Q: The target is an ANTAR domain-containing protein from Actinomycetota: MSLTEELEATETESARVERWRAETLMRVGYDAASAAGLAARSDIDLHRAIELIEAGCPAETALRILL

The starting antibody Fv, with its heavy chain (HC) and light chain (LC) each numbered sequentially, is: VH: EVQLVQSGAEVKKPGSSVKVSCKASGGSVIDPTASWVRQAPGQGLEWMGVIFIVAGNTNYAQKFQGRVTITADESTSTAYMELSSLRSEDTAVYYCARRYKDEETGEYGDYWGQGTLVTVSS VL: NFMLTQPHSVSESPGKTVTISCTRSSGSINILTLQWYQQRPGSAPTTVIYDGSKRPSGVPDRFSGSIDSSSNSASLTISGLKTEDEADYYCQSFDVSVRQRVFGGGTKLTVL

A: All structures and binding effects here are predicted rather than measured, so they may be mistaken.

Q: What does HC V54I, in CDR-H2, do?

A: It is predicted to be neutral, so the starting design remains the running best. That design has no reliable placement on the target to compare with, and the slightly larger isoleucine makes no consistent contact.

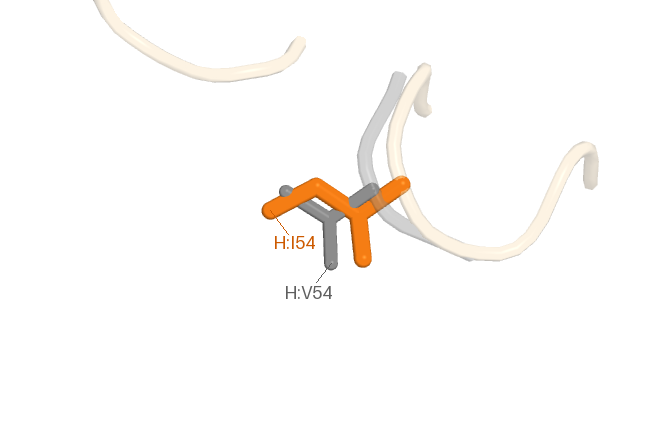
HC V54I has no target residue near enough to draw; close-ups show the old side chain in gray, the new one in orange and target residues in blue. Here and below, any dashes link polar atoms that lie close in one sampled model; the text follows the consensus of the predictions, so the two can differ.

Q: What about HC Y108T in CDR-H3 with LC R99K in CDR-L3?

A: This mutant ranks worse. It gives up an aromatic ring and exchanges one positive side chain for another, but neither design docks convincingly, so contacts cannot explain the result.

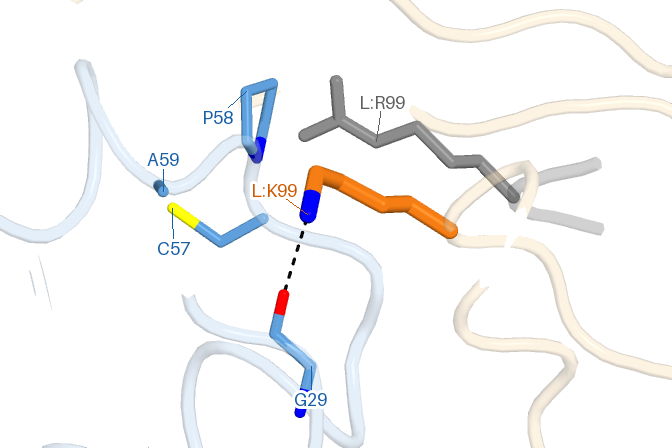
LC R99K is shown with target Gly29, Cys57, Pro58 and Ala59, with the old binder superimposed on the new pose.

Q: And HC N59D in CDR-H2 together with HC Y108A?

A: The pair is expected to hurt. It adds a negative charge and removes a ring, but the binding mode stays uncertain and neither mutation can be singled out.

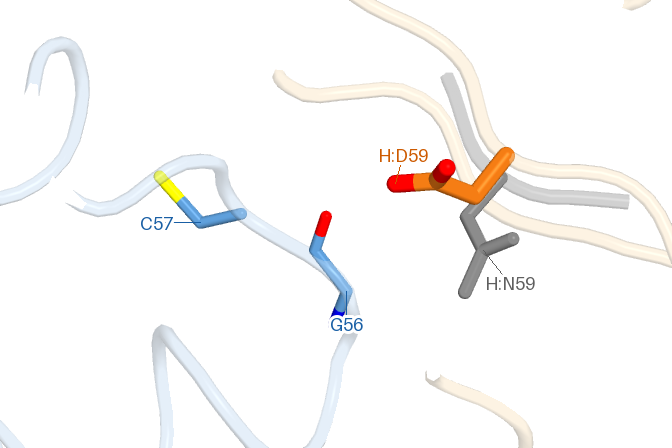
HC N59D is shown with target Gly56 and Cys57, with the old binder superimposed on the new pose.

Q: How does LC R101G, in CDR-L3, fare?

A: It ranks lower. Glycine removes a positive side chain and may loosen the loop, though without a dependable pose the cause is unclear.

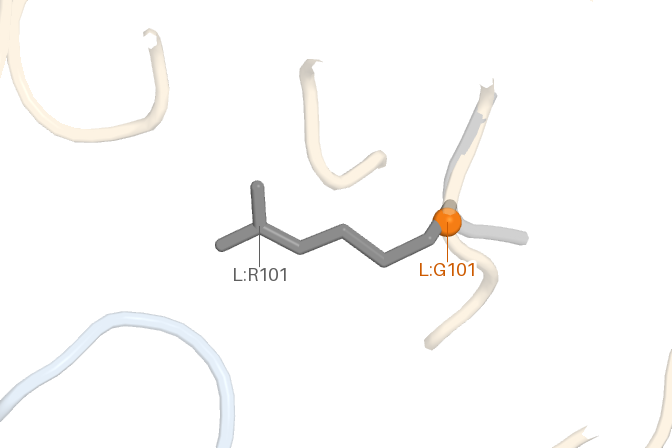
LC R101G is shown with the old binder superimposed on the new pose and no target residue within drawing distance.

Q: What happens with LC L32F, in CDR-L1?

A: It is predicted to be deleterious. Phenylalanine is bulkier and flatter than leucine, but neither version is placed well enough to say what it touches.

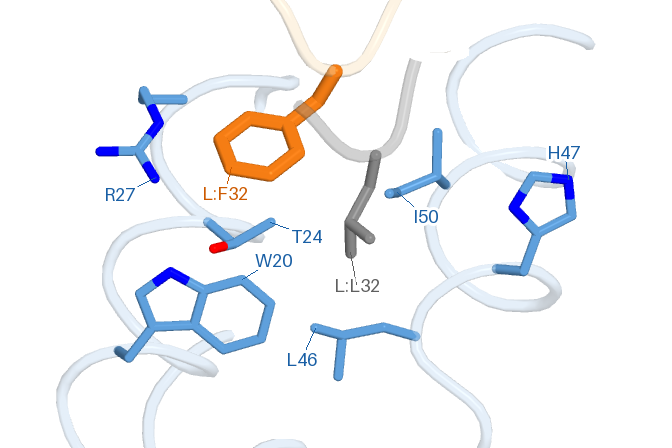
LC L32F appears with target Trp20, Thr24, Arg27, Leu46, His47 and Ile50.

Q: Back in CDR-H2, what does HC V54P do?

A: This mutant ranks better and becomes the running best. The antibody now has a placement that can be interpreted, although the proline itself makes no stable target contact. Since isoleucine here is neutral, the benefit may come from proline restricting the backbone and favoring a useful loop shape.

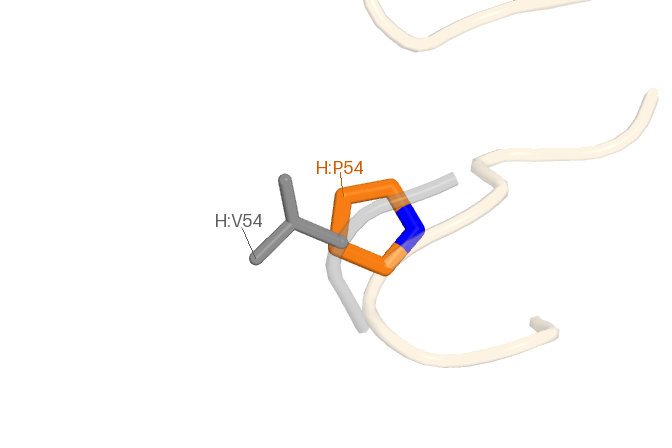
HC V54P is shown with no target residue close enough to draw.

Q: With that proline carried forward, what about LC T33L in CDR-L1?

A: It ranks far worse. LC Thr33 rests against target Ile50, and with leucine the antibody no longer docks reliably. A hydrophobic neighbor might seem to invite leucine, but there may be too little room.

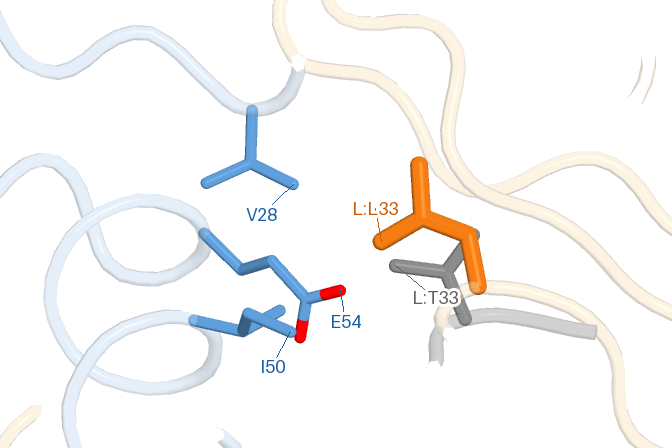
LC T33L appears with target Val28, Ile50 and Glu54.

Q: And LC T33I?

A: This too is expected to hurt greatly, and the pose in which threonine meets target Ile50 again becomes uncertain. Isoleucine keeps threonine's branching near the backbone, so that shape is evidently not enough. Both mutants suggest that threonine's small size or its hydroxyl matters.

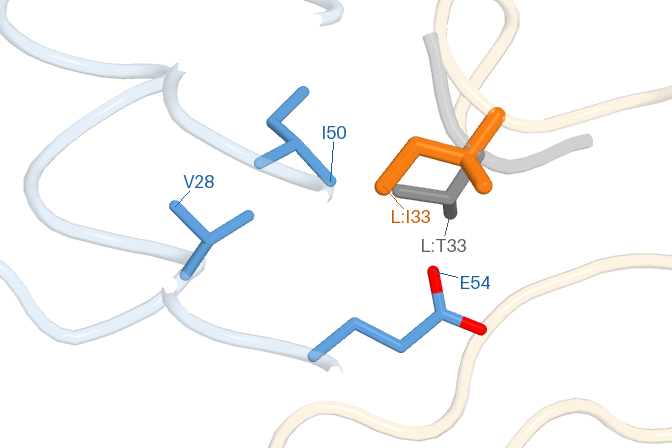
LC T33I appears with target Val28, Ile50 and Glu54.

Q: What comes of HC I30N in CDR-H1 with HC F52L in CDR-H2?

A: The pair is predicted to be beneficial, and both mutations join the running best. HC Ile30 has no consistent contact, whereas asparagine there makes a backbone hydrogen bond with target Arg48. HC Phe52 lies against target Leu52, and the more flexible leucine reaches target Cys57 as well. These gains seem to outweigh reduced packing between LC Ile31 and target Trp20, but the credit cannot be divided between the mutations.

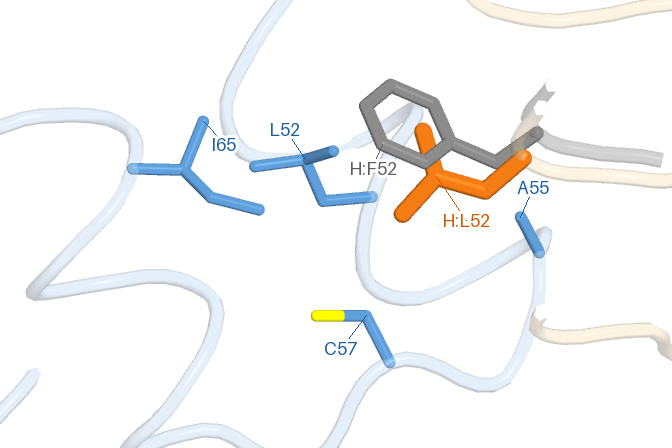
HC F52L is shown with target Leu52, Ala55, Cys57 and Ile65.

Q: How does HC N59S compare?

A: The mutant is expected to be a weaker binder. HC Asn59 touches target Ala55 and hydrogen-bonds to the backbone of target Glu54. Serine keeps the first contact but loses the bond, probably because it is too short.

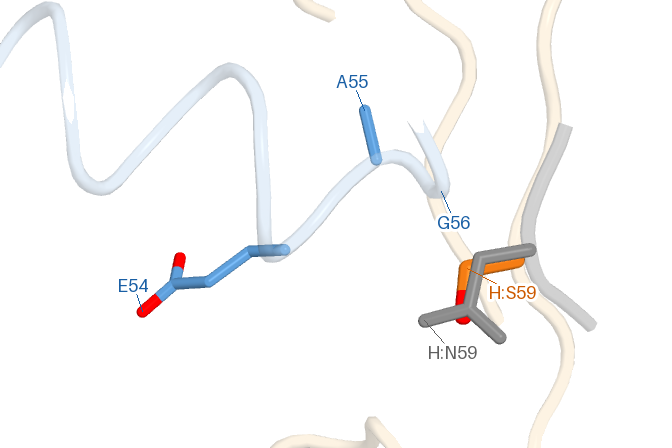
HC N59S is shown with target Glu54, Ala55 and Gly56.

Q: What about HC V50Y in CDR-H2 with LC R99T?

A: Together they rank far lower. In the running best, HC Val50 sits against target Ala55 and LC Arg99 against target Gly56, while the mutant has no trustworthy placement. Tyrosine may crowd a close fit, threonine may lack arginine's reach, or both.

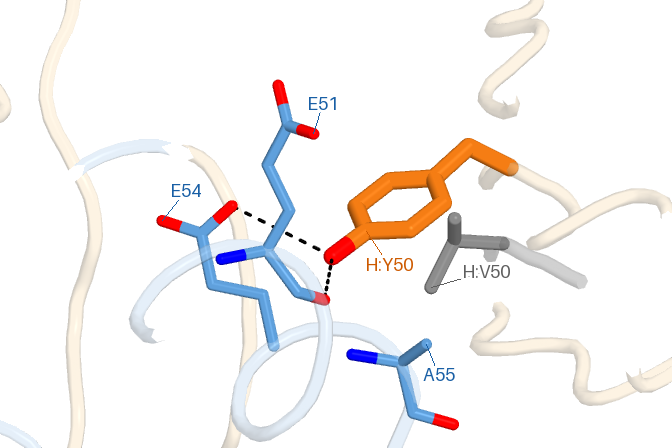
HC V50Y appears with target Glu51, Glu54 and Ala55.

Q: What does LC R101N do?

A: It is expected to hurt. LC Arg101 forms a salt bridge with target Glu54, while the shorter, uncharged asparagine finds no lasting partner. LC Phe94 also loses contact with target Val28. Glycine here ranks lower too, which fits a need for a long, positive side chain.

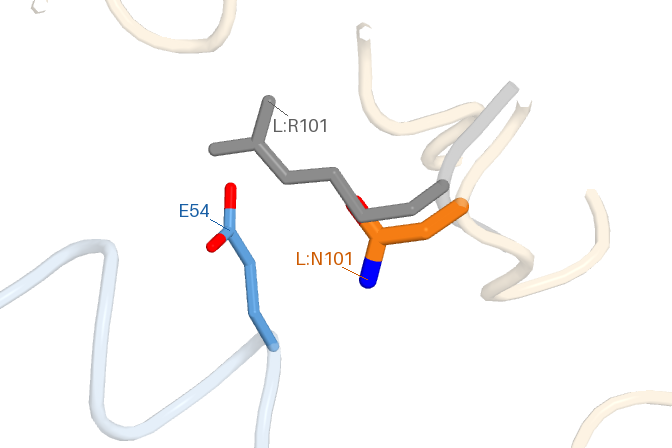
LC R101N is shown with target Glu54.

Q: And LC I31M, in CDR-L1?

A: That mutant ranks worse. LC Ile31 only grazes target Trp20, and methionine makes no regular contact. Elsewhere, LC Leu32 loses its packing against target Leu46, as does LC Phe94 against target Val28. The branched isoleucine may therefore help position its neighbors.

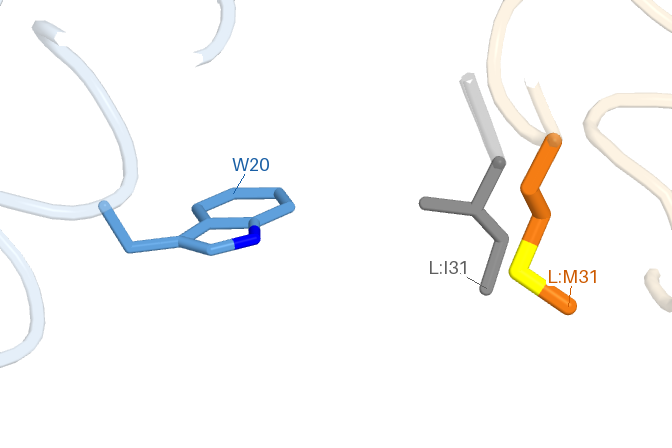
LC I31M is shown with target Trp20.

Q: How does HC T33K in CDR-H1 fare alongside LC R99L?

A: The combination is predicted to be strongly deleterious. HC Thr33 both touches and hydrogen-bonds to target Glu51, and LC Arg99 meets target Gly56, but the mutant cannot be placed with confidence. Lysine complements glutamate in charge yet may be too long for this spot. Losing the arginine could equally be responsible.

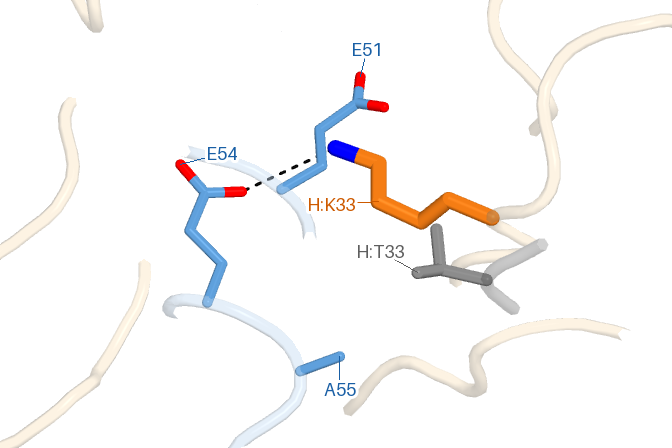
HC T33K appears with target Glu51, Glu54 and Ala55.

Q: What happens with LC N30F, in CDR-L1?

A: It ranks far higher and becomes the running best. Asparagine only brushes target Thr24, Arg27 and Val28, whereas phenylalanine packs against them and against Ile50. The ring probably covers a largely nonpolar patch that a small amide leaves exposed.

LC Ser28 and Ile29 also gain backbone hydrogen bonds with target Arg27. The apparent costs are that LC Arg24 comes near that same positive residue, LC Leu32 loses contact with target Thr24, and LC Phe94 loses contact with target Val28.

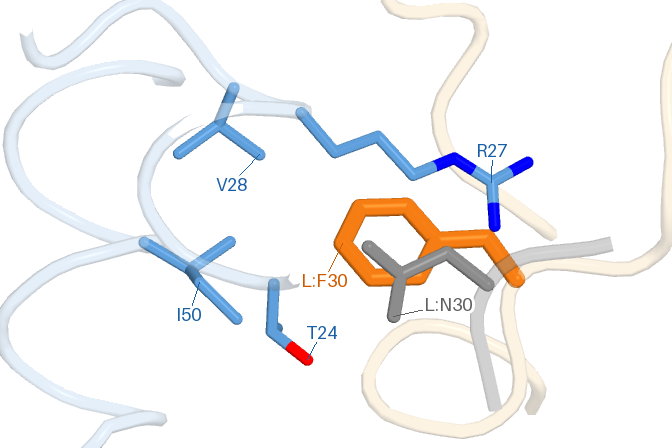
LC N30F is shown with target Thr24, Arg27, Val28 and Ile50.

Q: From there, what do LC S28R and F30Y do in the same loop?

A: This mutant is expected to be a much weaker binder. LC Arg28 puts a positive charge beside target Arg27, and the backbone hydrogen bonds from LC positions 28 and 29 disappear. Tyrosine still touches target Arg27 and Val28 but loses Thr24 and Ile50. LC Val96 gains contact with target Arg27 and LC Arg24 is no longer close to it, but that seems insufficient. Charge repulsion and a poorly accommodated hydroxyl are both plausible causes, and this pair cannot separate them.

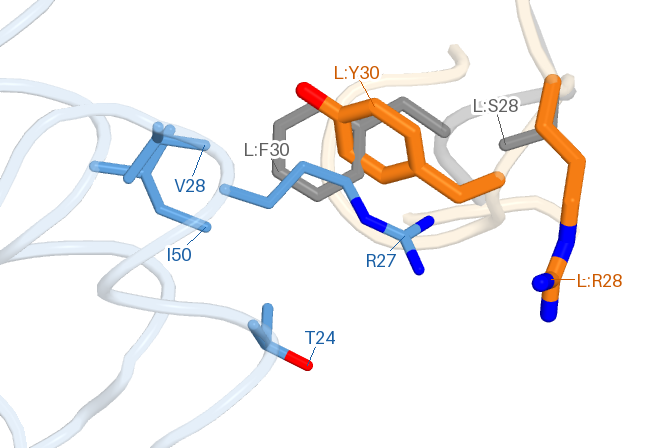
LC F30Y and S28R are shown with target Thr24, Arg27, Val28 and Ile50.

Q: What about LC F94P, in CDR-L3?

A: It ranks far worse. The phenylalanine lies against target Glu54, which proline hardly reaches. LC Ile29 also loses its backbone hydrogen bond with target Arg27, although LC Arg99 gains packing against target Ile53. Proline probably reshapes the loop as well as removing a broad contact surface.

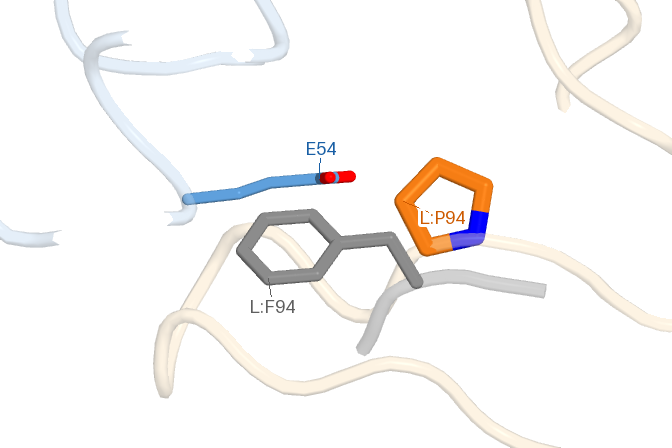
LC F94P is shown with target Glu54.

Q: And HC P32E in CDR-H1 with LC V96A in CDR-L3?

A: The pair ranks lower, and the contacts do not explain why. Glutamate turns proline's packing against target Arg48 into a salt bridge, and alanine keeps valine's contact with target Val28. LC Phe94 regains target Val28, and HC Asp31 is no longer near the like charge of target Glu51. Lost loop rigidity or a smaller nonpolar surface might offset these gains, but that is conjecture.

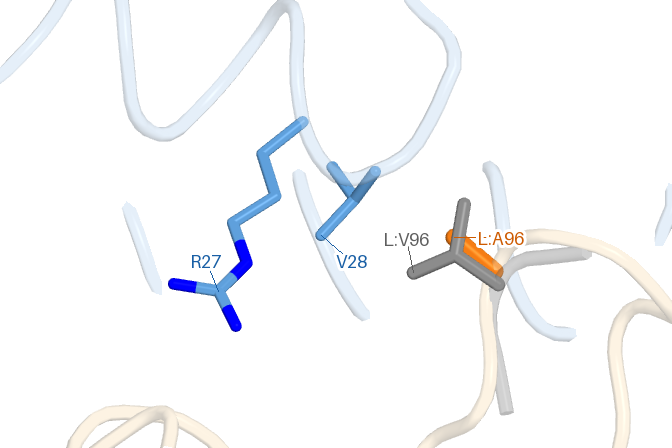
LC V96A is shown with target Arg27 and Val28.

Q: Which design ranks best overall?

A: The one carrying HC I30N, F52L and V54P with LC N30F. It ranks far better than the start, and its interface is predicted with moderate confidence: VH: EVQLVQSGAEVKKPGSSVKVSCKASGGSVNDPTASWVRQAPGQGLEWMGVILIPAGNTNYAQKFQGRVTITADESTSTAYMELSSLRSEDTAVYYCARRYKDEETGEYGDYWGQGTLVTVSS VL: NFMLTQPHSVSESPGKTVTISCTRSSGSIFILTLQWYQQRPGSAPTTVIYDGSKRPSGVPDRFSGSIDSSSNSASLTISGLKTEDEADYYCQSFDVSVRQRVFGGGTKLTVL

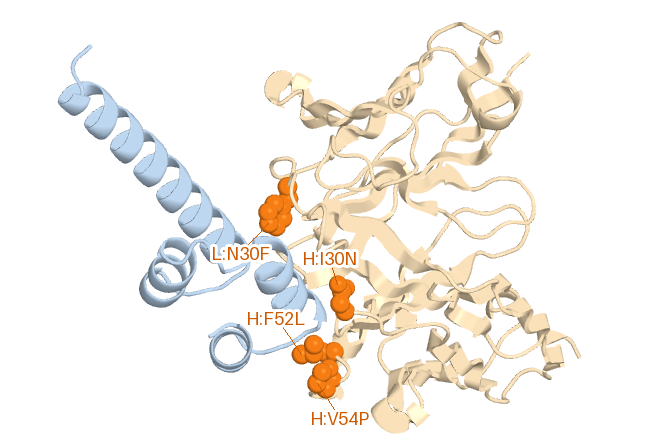
The whole final complex shows the target in pale blue and the binder in pale orange, with side chains that differ from the start as orange spheres.

Q: What does this target want from a binder?

A: The predictions favor nonpolar cover for its helical surface. Phenylalanine at LC 30, against target Thr24, Arg27, Val28 and Ile50, has the clearest support. LC Leu32 covers target Trp20, Leu46 and Ile50, and LC Val96 meets target Val28. HC Val50 fits against target Ala55, and HC Leu52 against target Leu52 and Cys57.

They also favor polar partners of suitable length. Target Glu54 takes a salt bridge from LC Arg101, a hydrogen bond to its backbone from HC Asn59, and packing from LC Phe94. HC Thr33 hydrogen-bonds to target Glu51, LC Arg99 to the backbone of target Ile53, and the CDR-L1 backbone to target Arg27. HC Lys101 and Tyr108 engage target Asp45, and LC Asp51 engages target His47, though no mutant isolates these roles. Proline at HC 54 is favored too, apparently for loop shape.

The predictions argue against larger aliphatic residues at LC 33, shorter side chains at HC 59 or LC 101, methionine at LC 31 and proline at LC 94. With less certainty, because the mutations come in pairs, they also disfavor bulk at HC 33 or HC 50, replacing LC Arg99 or HC Tyr108, and adding positive charge beside target Arg27.